# Editing a nanobody against a SnoaL-like protein

The target is a SnoaL-like domain-containing protein from Sphingomonadaceae.

Target sequence: MTVSGLTDREQIYDLKVRYGRAVDTYDTDLMRSCFTEGATWRYDPIGGEGQLMRGWDEFSIFWAQMQEPMQCTHQFTNFTFDIQGDDAAYSCLLLAQHWPRDADFAGGKVPLFTVGGRYDSRARRTKSGWRIYEHRETTLWECGEAGAIWGQSG

Starting nanobody, numbered sequentially: QVKLQQSGGGLVQPGGSLRLSCAASESISGRYTVGWYRQAPGNQRELVATINYRGRLDYADSVKGRFTISRDNAKNTVYLQMNNLEPGDTAVYYCNLFLLLGYVNFKQYWGQGTQVTVSS

Structure prediction before any mutation:
């Protein structure tokens, strides 16, 4: 089935692009539109396993806490898809840059934090289009100054 | 693990008041965001009020001017004062603690839920 001439692969790719735009612009309504009502989220930090979040109410707290102090860009590459009717698994690589929301670029130095990661997610076709229902990001490497953005001063 | 123990709910008539309490088993004086959520039968759990880790207060539009969230760090307790209660406030109320430890590294805790019923 196609929507506006797009294949299912292209629609799921566009869904991930919408996710990236939502995170990069801190657009909460756009982010919510990427997911089913009962979706789950898991973000595994470097060297660990993340807490599973079920439903928007649990995710929205994490979302706000991660987003309020930062600006960012997210780039996704190397997609793979396994599409079975109305259900799909997809993966992609992540390169993301983060910096403090109040950064002053006029000074020429901005504390940066870079993540290389992988998404492994599942999407389902709904009446409103494809939506993510299982969302997992695994941090594979990181570098830079996370503390300048999300730091816990001792 | 932080444990949350809620208290203070019950049955009240329209226009009445209740105060909900949520006691944490550990200190909440760090970079915790604290909040109250509620869930009516057949609905999704929704935000009622939060105090973020920098002290900013946020309220759902439906409760502004009637509800007040507060925290007492010395007692490790979060409160929700609910005034001028309406039948639409009937729900199970949940407290929540959220602690961000780093990039996508966090801990989140929910209380057991407290029934609030507003009926004549």
């Amino acid at each position: 089935m196609t929507v506006s001439g797009l294949t299912d692969r292209e629609q799921i790719y566009d869904l991930k692009v919408r996710y990236g735009r939502a995170v990069d612009t801190y657009d909460t309504d756009l982010m919510r539109s990427c997911f089913t009502e009962g979706a789950t989220w898991r973000y595994d930090p470097i060297g660990g396993e993340g807490q599973l979040m079920r439903g928007w109410d649990e995710f929205s707290i994490f979302w706000a806490q991660m987003q309020e102090p930062m600006q960012c860009t997210h780039q996704f590459t190397n997609f793979t898809f396994d599409i079975q009717g109305d259900d799909a698994a997809y993966s992609c690589l992540l390169l993301a840059q983060h910096w403090p929301r109040d950064a002053d670029f006029a000074g020429g130095k901005v504390p940066l934090f870079t993540v290389g990661g992988r998404y492994d997610s599942r999407a389902r076709r709904t009446k409103s289009g494809w939506r993510i229902y299982e969302h997992r990001e695994t941090t594979l490497w990181e570098c830079g100054e996370a503390g300048a953005i999300w730091g816990q001063s001792g | 693990q932080v444990k949350l123990q809620q208290s203070g709910g019950g049955l009240v008539q329209p226009g009445g008041s209740l105060r909900l309490s949520c006691a944490a088993s550990e200190s909440i004086s760090g970079r915790y965001t604290v909040g109250w959520y509620r869930q009516a039968p057949g609905n999704q759990r929704e935000l009622v009020a939060t105090i973020n880790y920098r002290g900013r207060l946020d309220y759902a539009d439906s409760v502004k001017g009637r509800f007040t969230i507060s925290r007492d760090n010395a007692k490790n307790t979060v409160y929700l004062q609910m005034n001028n209660l309406e039948p639409g406030d009937t729900a199970v109320y949940y407290c929540n603690l959220f602690l961000l430890l780093g990039y996508v590294n966090f801990k989140q805790y929910w209380g057991q839920g407290t029934q609030v019923t507003v009926s004549s």

Nothing here is measured experimentally; all structures and binding effects are computational predictions.

## p.Arg31Ser, p.Thr33Ser and p.Phe106Leu

Q: Is this candidate predicted to bind less well than the starting design?

A: Yes, weaker binding is predicted, so the start remains the running best. In CDR1, position 31 stays peripheral and Ser33 keeps the hydrogen bond to target Gln65. In CDR3, Leu106 meets target Gln51, Met53 and Phe62 as phenylalanine did. The smaller side chains may fit less snugly, but the contacts single out no cause.

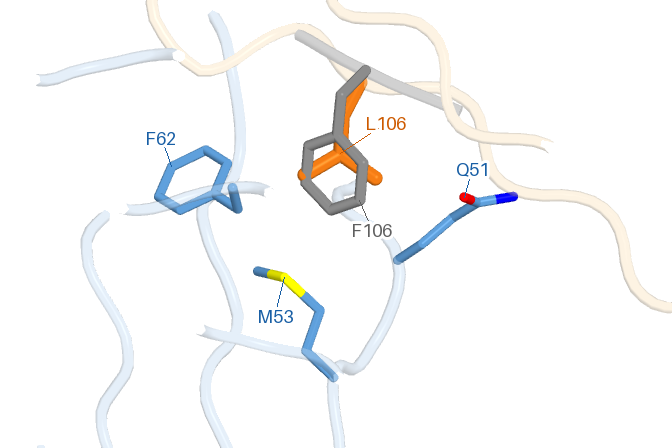
p.Phe106Leu beside target Gln51, Met53 and Phe62, with the old side chain gray, the new one orange and target residues blue. The close-ups each come from a single predicted structure, whose polar contacts are dashed; a bond that most other predictions lack is treated as absent in the text.

## p.Tyr53His

Q: Could you say whether the binder is expected to attach better after this edit?

A: Yes, it is predicted to attach better, and becomes the running best. Both rings at this CDR2 position rest against target Gln65. Binder Thr33 gains contact with target Ile61 while binder Tyr37 loses it, so the smaller ring may let the binder settle differently.

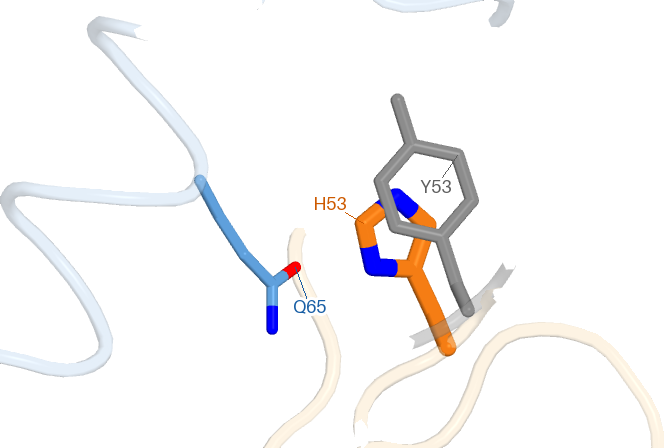
p.Tyr53His beside target Gln65.

## p.Lys107Glu

Q: How does this edit alter the interaction with the target?

A: The predicted interaction is greatly diminished, and the edit is dropped. Either side chain at this CDR3 position only grazes target Gln51, so direct contacts explain little. The added negative charge may be unwelcome on a target surface that includes Asp57 and Glu58.

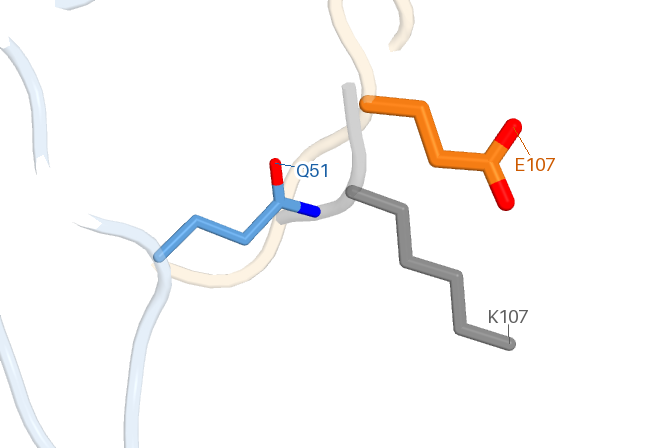
p.Lys107Glu beside target Gln51.

## p.Gly102Leu

Q: Is this candidate worth pursuing for binding?

A: No, it is predicted to bind worse. Glycine in CDR3 only brushes target Met66, whereas leucine reaches target Ala146 and Trp150. However, binder Gln108 loses its backbone hydrogen bond to target Gln51, and framework contacts slip. Those losses may outweigh the added hydrophobic contact.

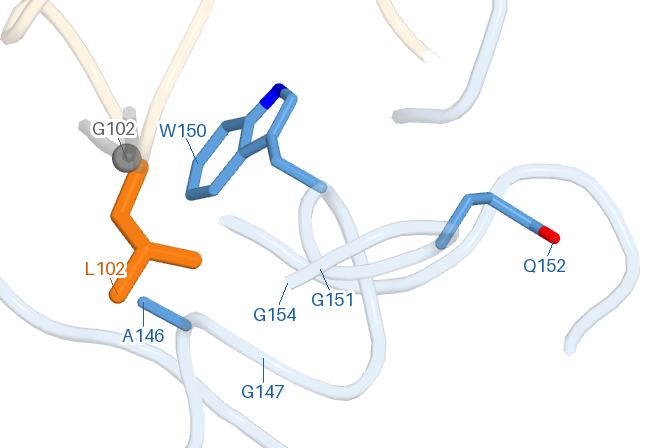
p.Gly102Leu near target Ala146 and Trp150.

## p.Arg56Lys, p.Phe98Tyr and p.Tyr103Phe

Q: Is weaker binding expected than with the running best?

A: Yes, much weaker binding is expected. Lys56 in CDR2 gains a salt bridge to target Glu68, and Tyr98 in CDR3 keeps its partners. Phe103 still nestles among target Met66, His98, Phe113, Val115 and Trp150, but lacks the hydroxyl that bonded to target Glu137. That loss is a plausible cause, though it is not tested alone.

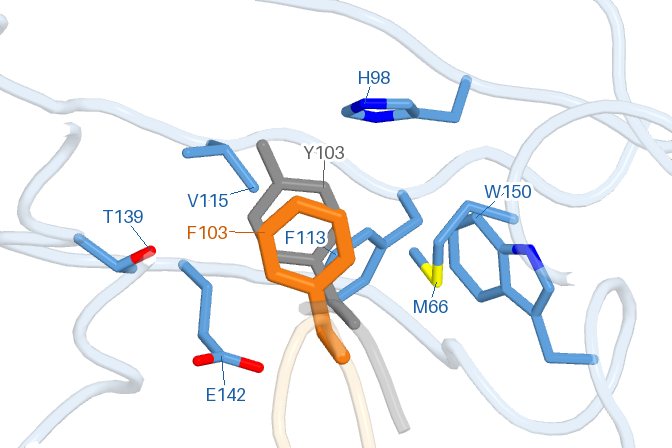
p.Tyr103Phe among target Met66, His98, Phe113, Val115 and Trp150.

## p.Arg31Tyr, p.Phe98Pro and p.Leu100Val

Q: Is the binder predicted to attach better after these edits?

A: No, it is modelled to attach less well. Tyr31 gives up arginine's contact with target Gln152. In CDR3, Val100 retains leucine's partners, but Pro98 no longer reaches target Phe62. Proline removes an aromatic ring and constrains the backbone, either of which could contribute.

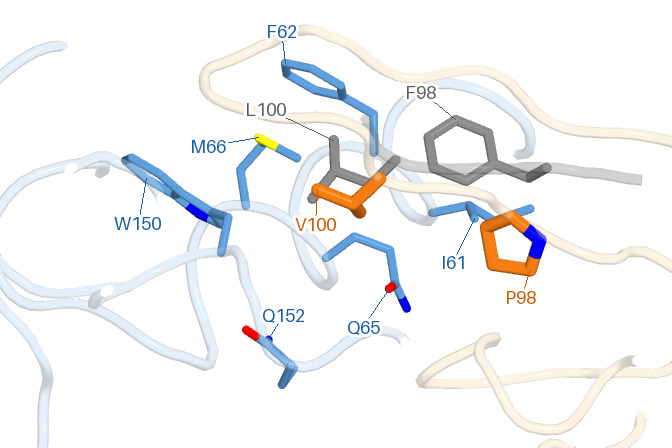
p.Leu100Val and p.Phe98Pro near target Ile61, Phe62, Gln65, Met66 and Trp150.

## p.Leu100Phe, p.Val104Asn and p.Asn105Asp

Q: What do these CDR3 edits do to the interaction?

A: The computed interaction is greatly diminished. The binder shifts, and Phe100 loses leucine's contact with target Gln65. Asn104 trades contact with target Phe62 for a hydrogen bond to target Glu137, while Asp105 stays against target Pro45. Extra bulk, polarity and negative charge are all possible causes.

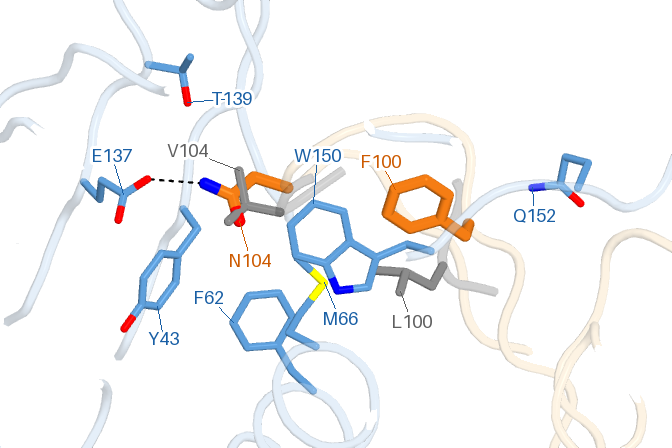
p.Val104Asn and p.Leu100Phe near target Tyr43, Phe62, Met66, Glu137 and Trp150.

## p.Gln108Trp

Q: Is this edit worth keeping for binding?

A: No, predicted binding is worse. Tryptophan in CDR3 lies against target Met53 and Glu58, but the backbone hydrogen bond to target Gln51 disappears, as does the salt bridge from binder Arg45 to target Glu58. Here, accommodating the large ring seems to cost more than it returns.

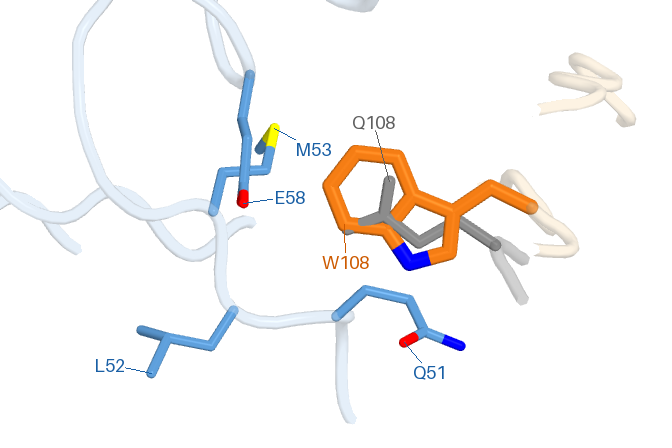
p.Gln108Trp near target Gln51, Met53 and Glu58.

## p.Val104Ala, p.Asn105Arg and p.Gln108Trp

Q: Is this candidate expected to bind less well than the running best?

A: No, better binding is expected, and all three edits are carried forward. Ala104 still touches target Tyr43 and Phe62, and Arg105 still meets target Pro45. Trp108 now keeps the backbone bond to target Gln51 while covering target Met53, Glu58 and Ile61. Since tryptophan alone fares worse, one or both of the edits at 104 and 105 evidently matter, perhaps by reseating the loop.

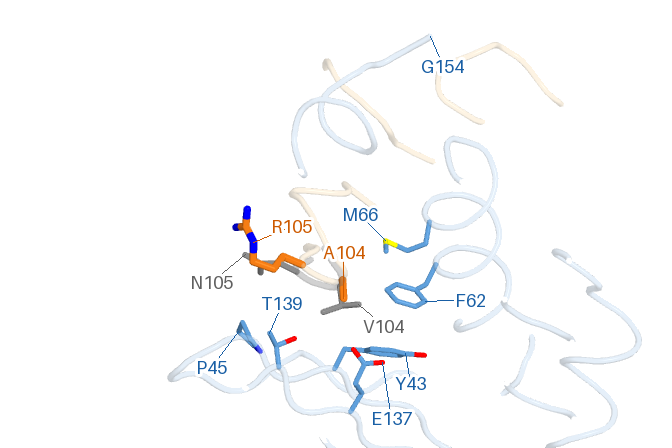
p.Val104Ala and p.Asn105Arg near target Tyr43, Pro45 and Phe62.

## p.Phe106Arg

Q: Could you say whether this edit improves predicted attachment?

A: No, the binder is predicted to attach far less well. Phenylalanine sits against target Gln51, Met53 and Phe62, a largely nonpolar patch that probably suits a charge poorly. The arginine candidate cannot be placed reliably, so its contacts are uncertain.

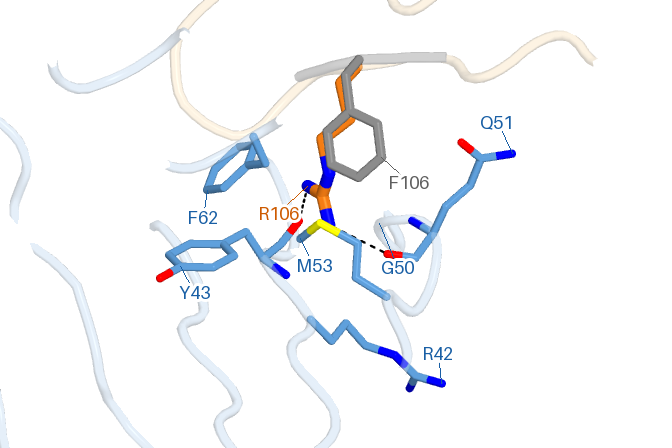
p.Phe106Arg near target Gln51, Met53 and Phe62.

## p.Arg31Phe, p.Leu100Phe and p.Ala104Asn

Q: How do these edits alter the interaction?

A: The predicted interaction is greatly diminished. In the running best, Arg31 hydrogen-bonds to target Gln65, pairs with target Glu68 and leans on target Pro69 and Trp150; phenylalanine keeps none of this. Again the binder shifts, Phe100 loses target Gln65 and Asn104 leaves target Phe62. New hydrogen bonds from Asn104 to target Glu137 and Thr139 apparently cannot compensate.

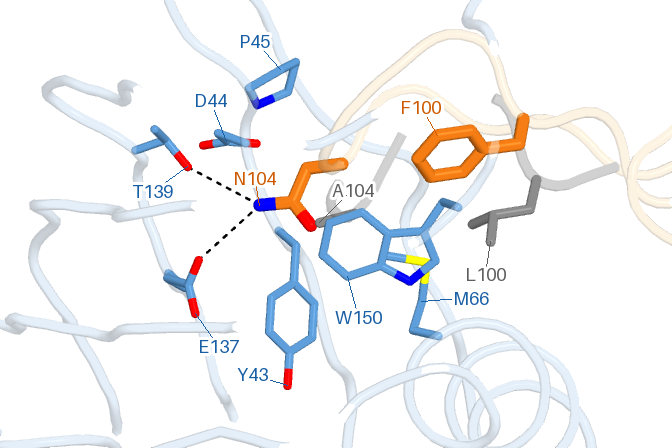
p.Ala104Asn and p.Leu100Phe near target Tyr43, Met66, Glu137, Thr139 and Trp150.

## p.Tyr32Thr, p.Thr33Tyr and p.Ala104Val

Q: Is this combination worth pursuing for binding?

A: No, it is expected to bind worse. In CDR1, Thr32 loses the backbone hydrogen bond to target Gln65. Tyr33 bonds to target Glu68 but gives up threonine's bond to Gln65 and contact with Ile61. Val104 adds contact with target Pro45. The loosened hold on Gln65 may be responsible, though no edit is isolated.

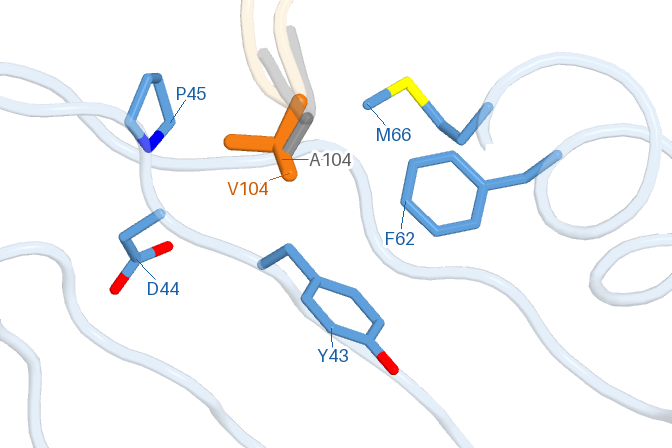
p.Ala104Val near target Tyr43, Pro45 and Phe62.

## p.Tyr32Asn

Q: Is weaker binding predicted for this candidate?

A: No, comparable binding is predicted, and the running best stays. Binder position 32 holds target Gln65 through a backbone hydrogen bond, which asparagine preserves. The aromatic ring therefore appears dispensable.

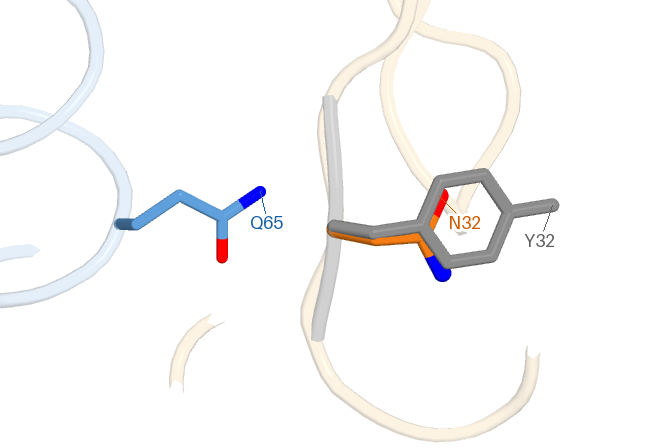
p.Tyr32Asn beside target Gln65.

## p.Phe98Leu

Q: Is the binder expected to attach better after this edit?

A: No, it is modelled to attach far less well. Phenylalanine spans target Ile61, Phe62 and Gln65 along a helix, while leucine reaches only Gln65. Hydrophobicity alone seems insufficient; the ring's reach and flat face probably matter.

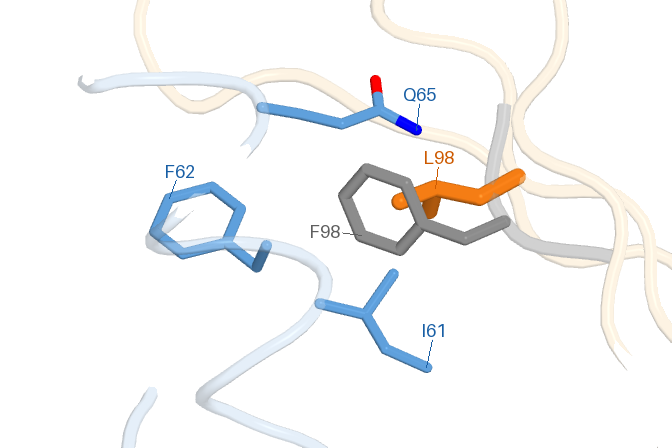
p.Phe98Leu near target Ile61, Phe62 and Gln65.

## p.Arg31Thr, p.His53Arg and p.Phe98Ser

Q: What effect do these edits have on the interaction?

A: The computed interaction is greatly diminished. Thr31 loses arginine's network, and Arg53 loses the hydrogen bond that histidine makes to target Gln65 in the running best. Ser98 bonds to Gln65 but abandons target Ile61 and Phe62. Any of these losses could contribute.

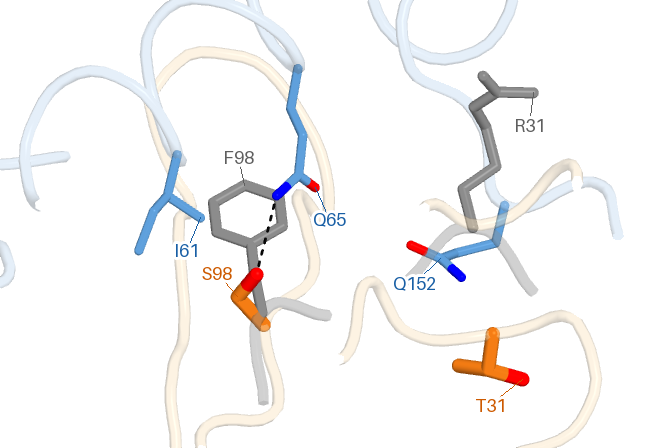
p.Arg31Thr and p.Phe98Ser near target Ile61, Gln65 and Gln152, with the old binder laid onto the new pose.

## p.Leu57Thr, p.Gly102Leu and p.Trp108Gln

Q: Is this candidate worth taking forward for binding?

A: Yes, it is predicted to bind better and becomes the running best. Position 57 in CDR2 has no lasting target contact either way. Leu102 reaches target Ala146, and the restored Gln108 only skims target Glu58. Binder Phe106 now supplies a backbone bond to target Gln51, while binder Leu47 and Thr50 meet target Ile61. Leu102 alone fares worse in an earlier design, so context seems decisive, and no single edit can take the credit.

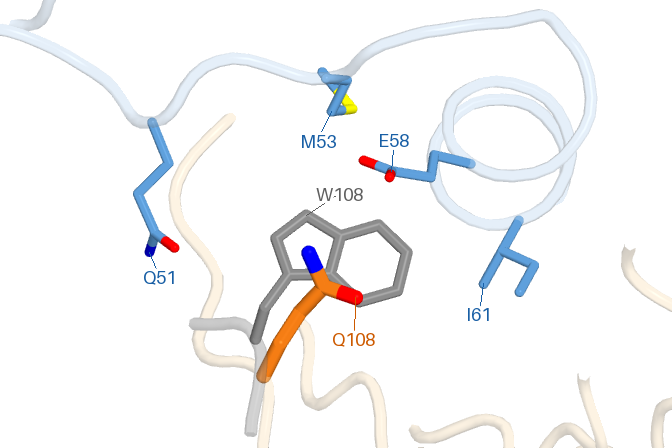
p.Trp108Gln near target Gln51, Met53, Glu58 and Ile61.

## p.Leu100Gln, p.Ala104Tyr and p.Arg105His

Q: Is this candidate predicted to bind less well than the running best?

A: Yes, much weaker binding is predicted. Tyr104 extends to target Met66 and Glu137, and His105 gains target Pro45. However, Gln100 loses contact with target Gln65, and binder Tyr32 and His53 lose their hydrogen bonds to it. The bulky tyrosine or polar glutamine may unsettle the fit.

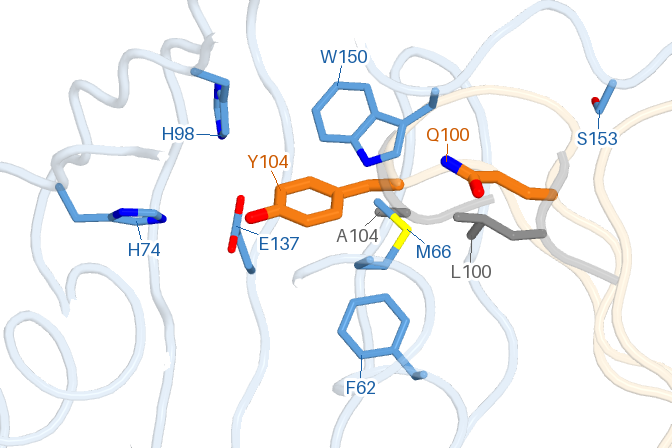
p.Ala104Tyr and p.Leu100Gln near target Phe62, Met66, Glu137 and Trp150.

## The overall best design

The best design carries p.Tyr53His, p.Leu57Thr, p.Gly102Leu, p.Val104Ala and p.Asn105Arg. It is predicted to bind far better than the start, with a confidently modelled interface.

Final sequence: QVKLQQSGGGLVQPGGSLRLSCAASESISGRYTVGWYRQAPGNQRELVATINHRGRTDYADSVKGRFTISRDNAKNTVYLQMNNLEPGDTAVYYCNLFLLLLYARFKQYWGQGTQVTVSS

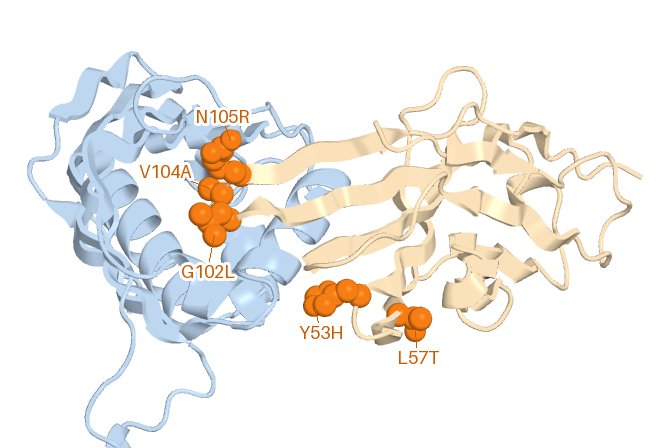
The final complex, with the target pale blue, the binder pale orange and side chains that differ from the start as orange spheres.

## What this target wants from a binder

The predictions favor a hydrophobic, aromatic CDR3. Binder Phe98 spans target Ile61 and Phe62, and binder Phe106 covers target Met53 and Phe62. Binder Tyr103 fills the pocket around target Phe113 and Trp150 while bonding to Glu137. Leucine suits binder position 100, and a small nonpolar residue suits 104, although the evidence for 100, 103 and 104 comes from combined edits.

They also favor polar partners for target Gln65: binder Thr33, His53 and the backbone at 32. Arginine appears preferable at binder position 31.

They disfavor leucine at binder position 98, arginine at 106 and glutamate at 107, and probably bulky or polar replacements at 100 and 104. Large hydrophobic side chains at 102 and 108 feature in improved designs only alongside other edits, so extra contact is best judged by what it displaces.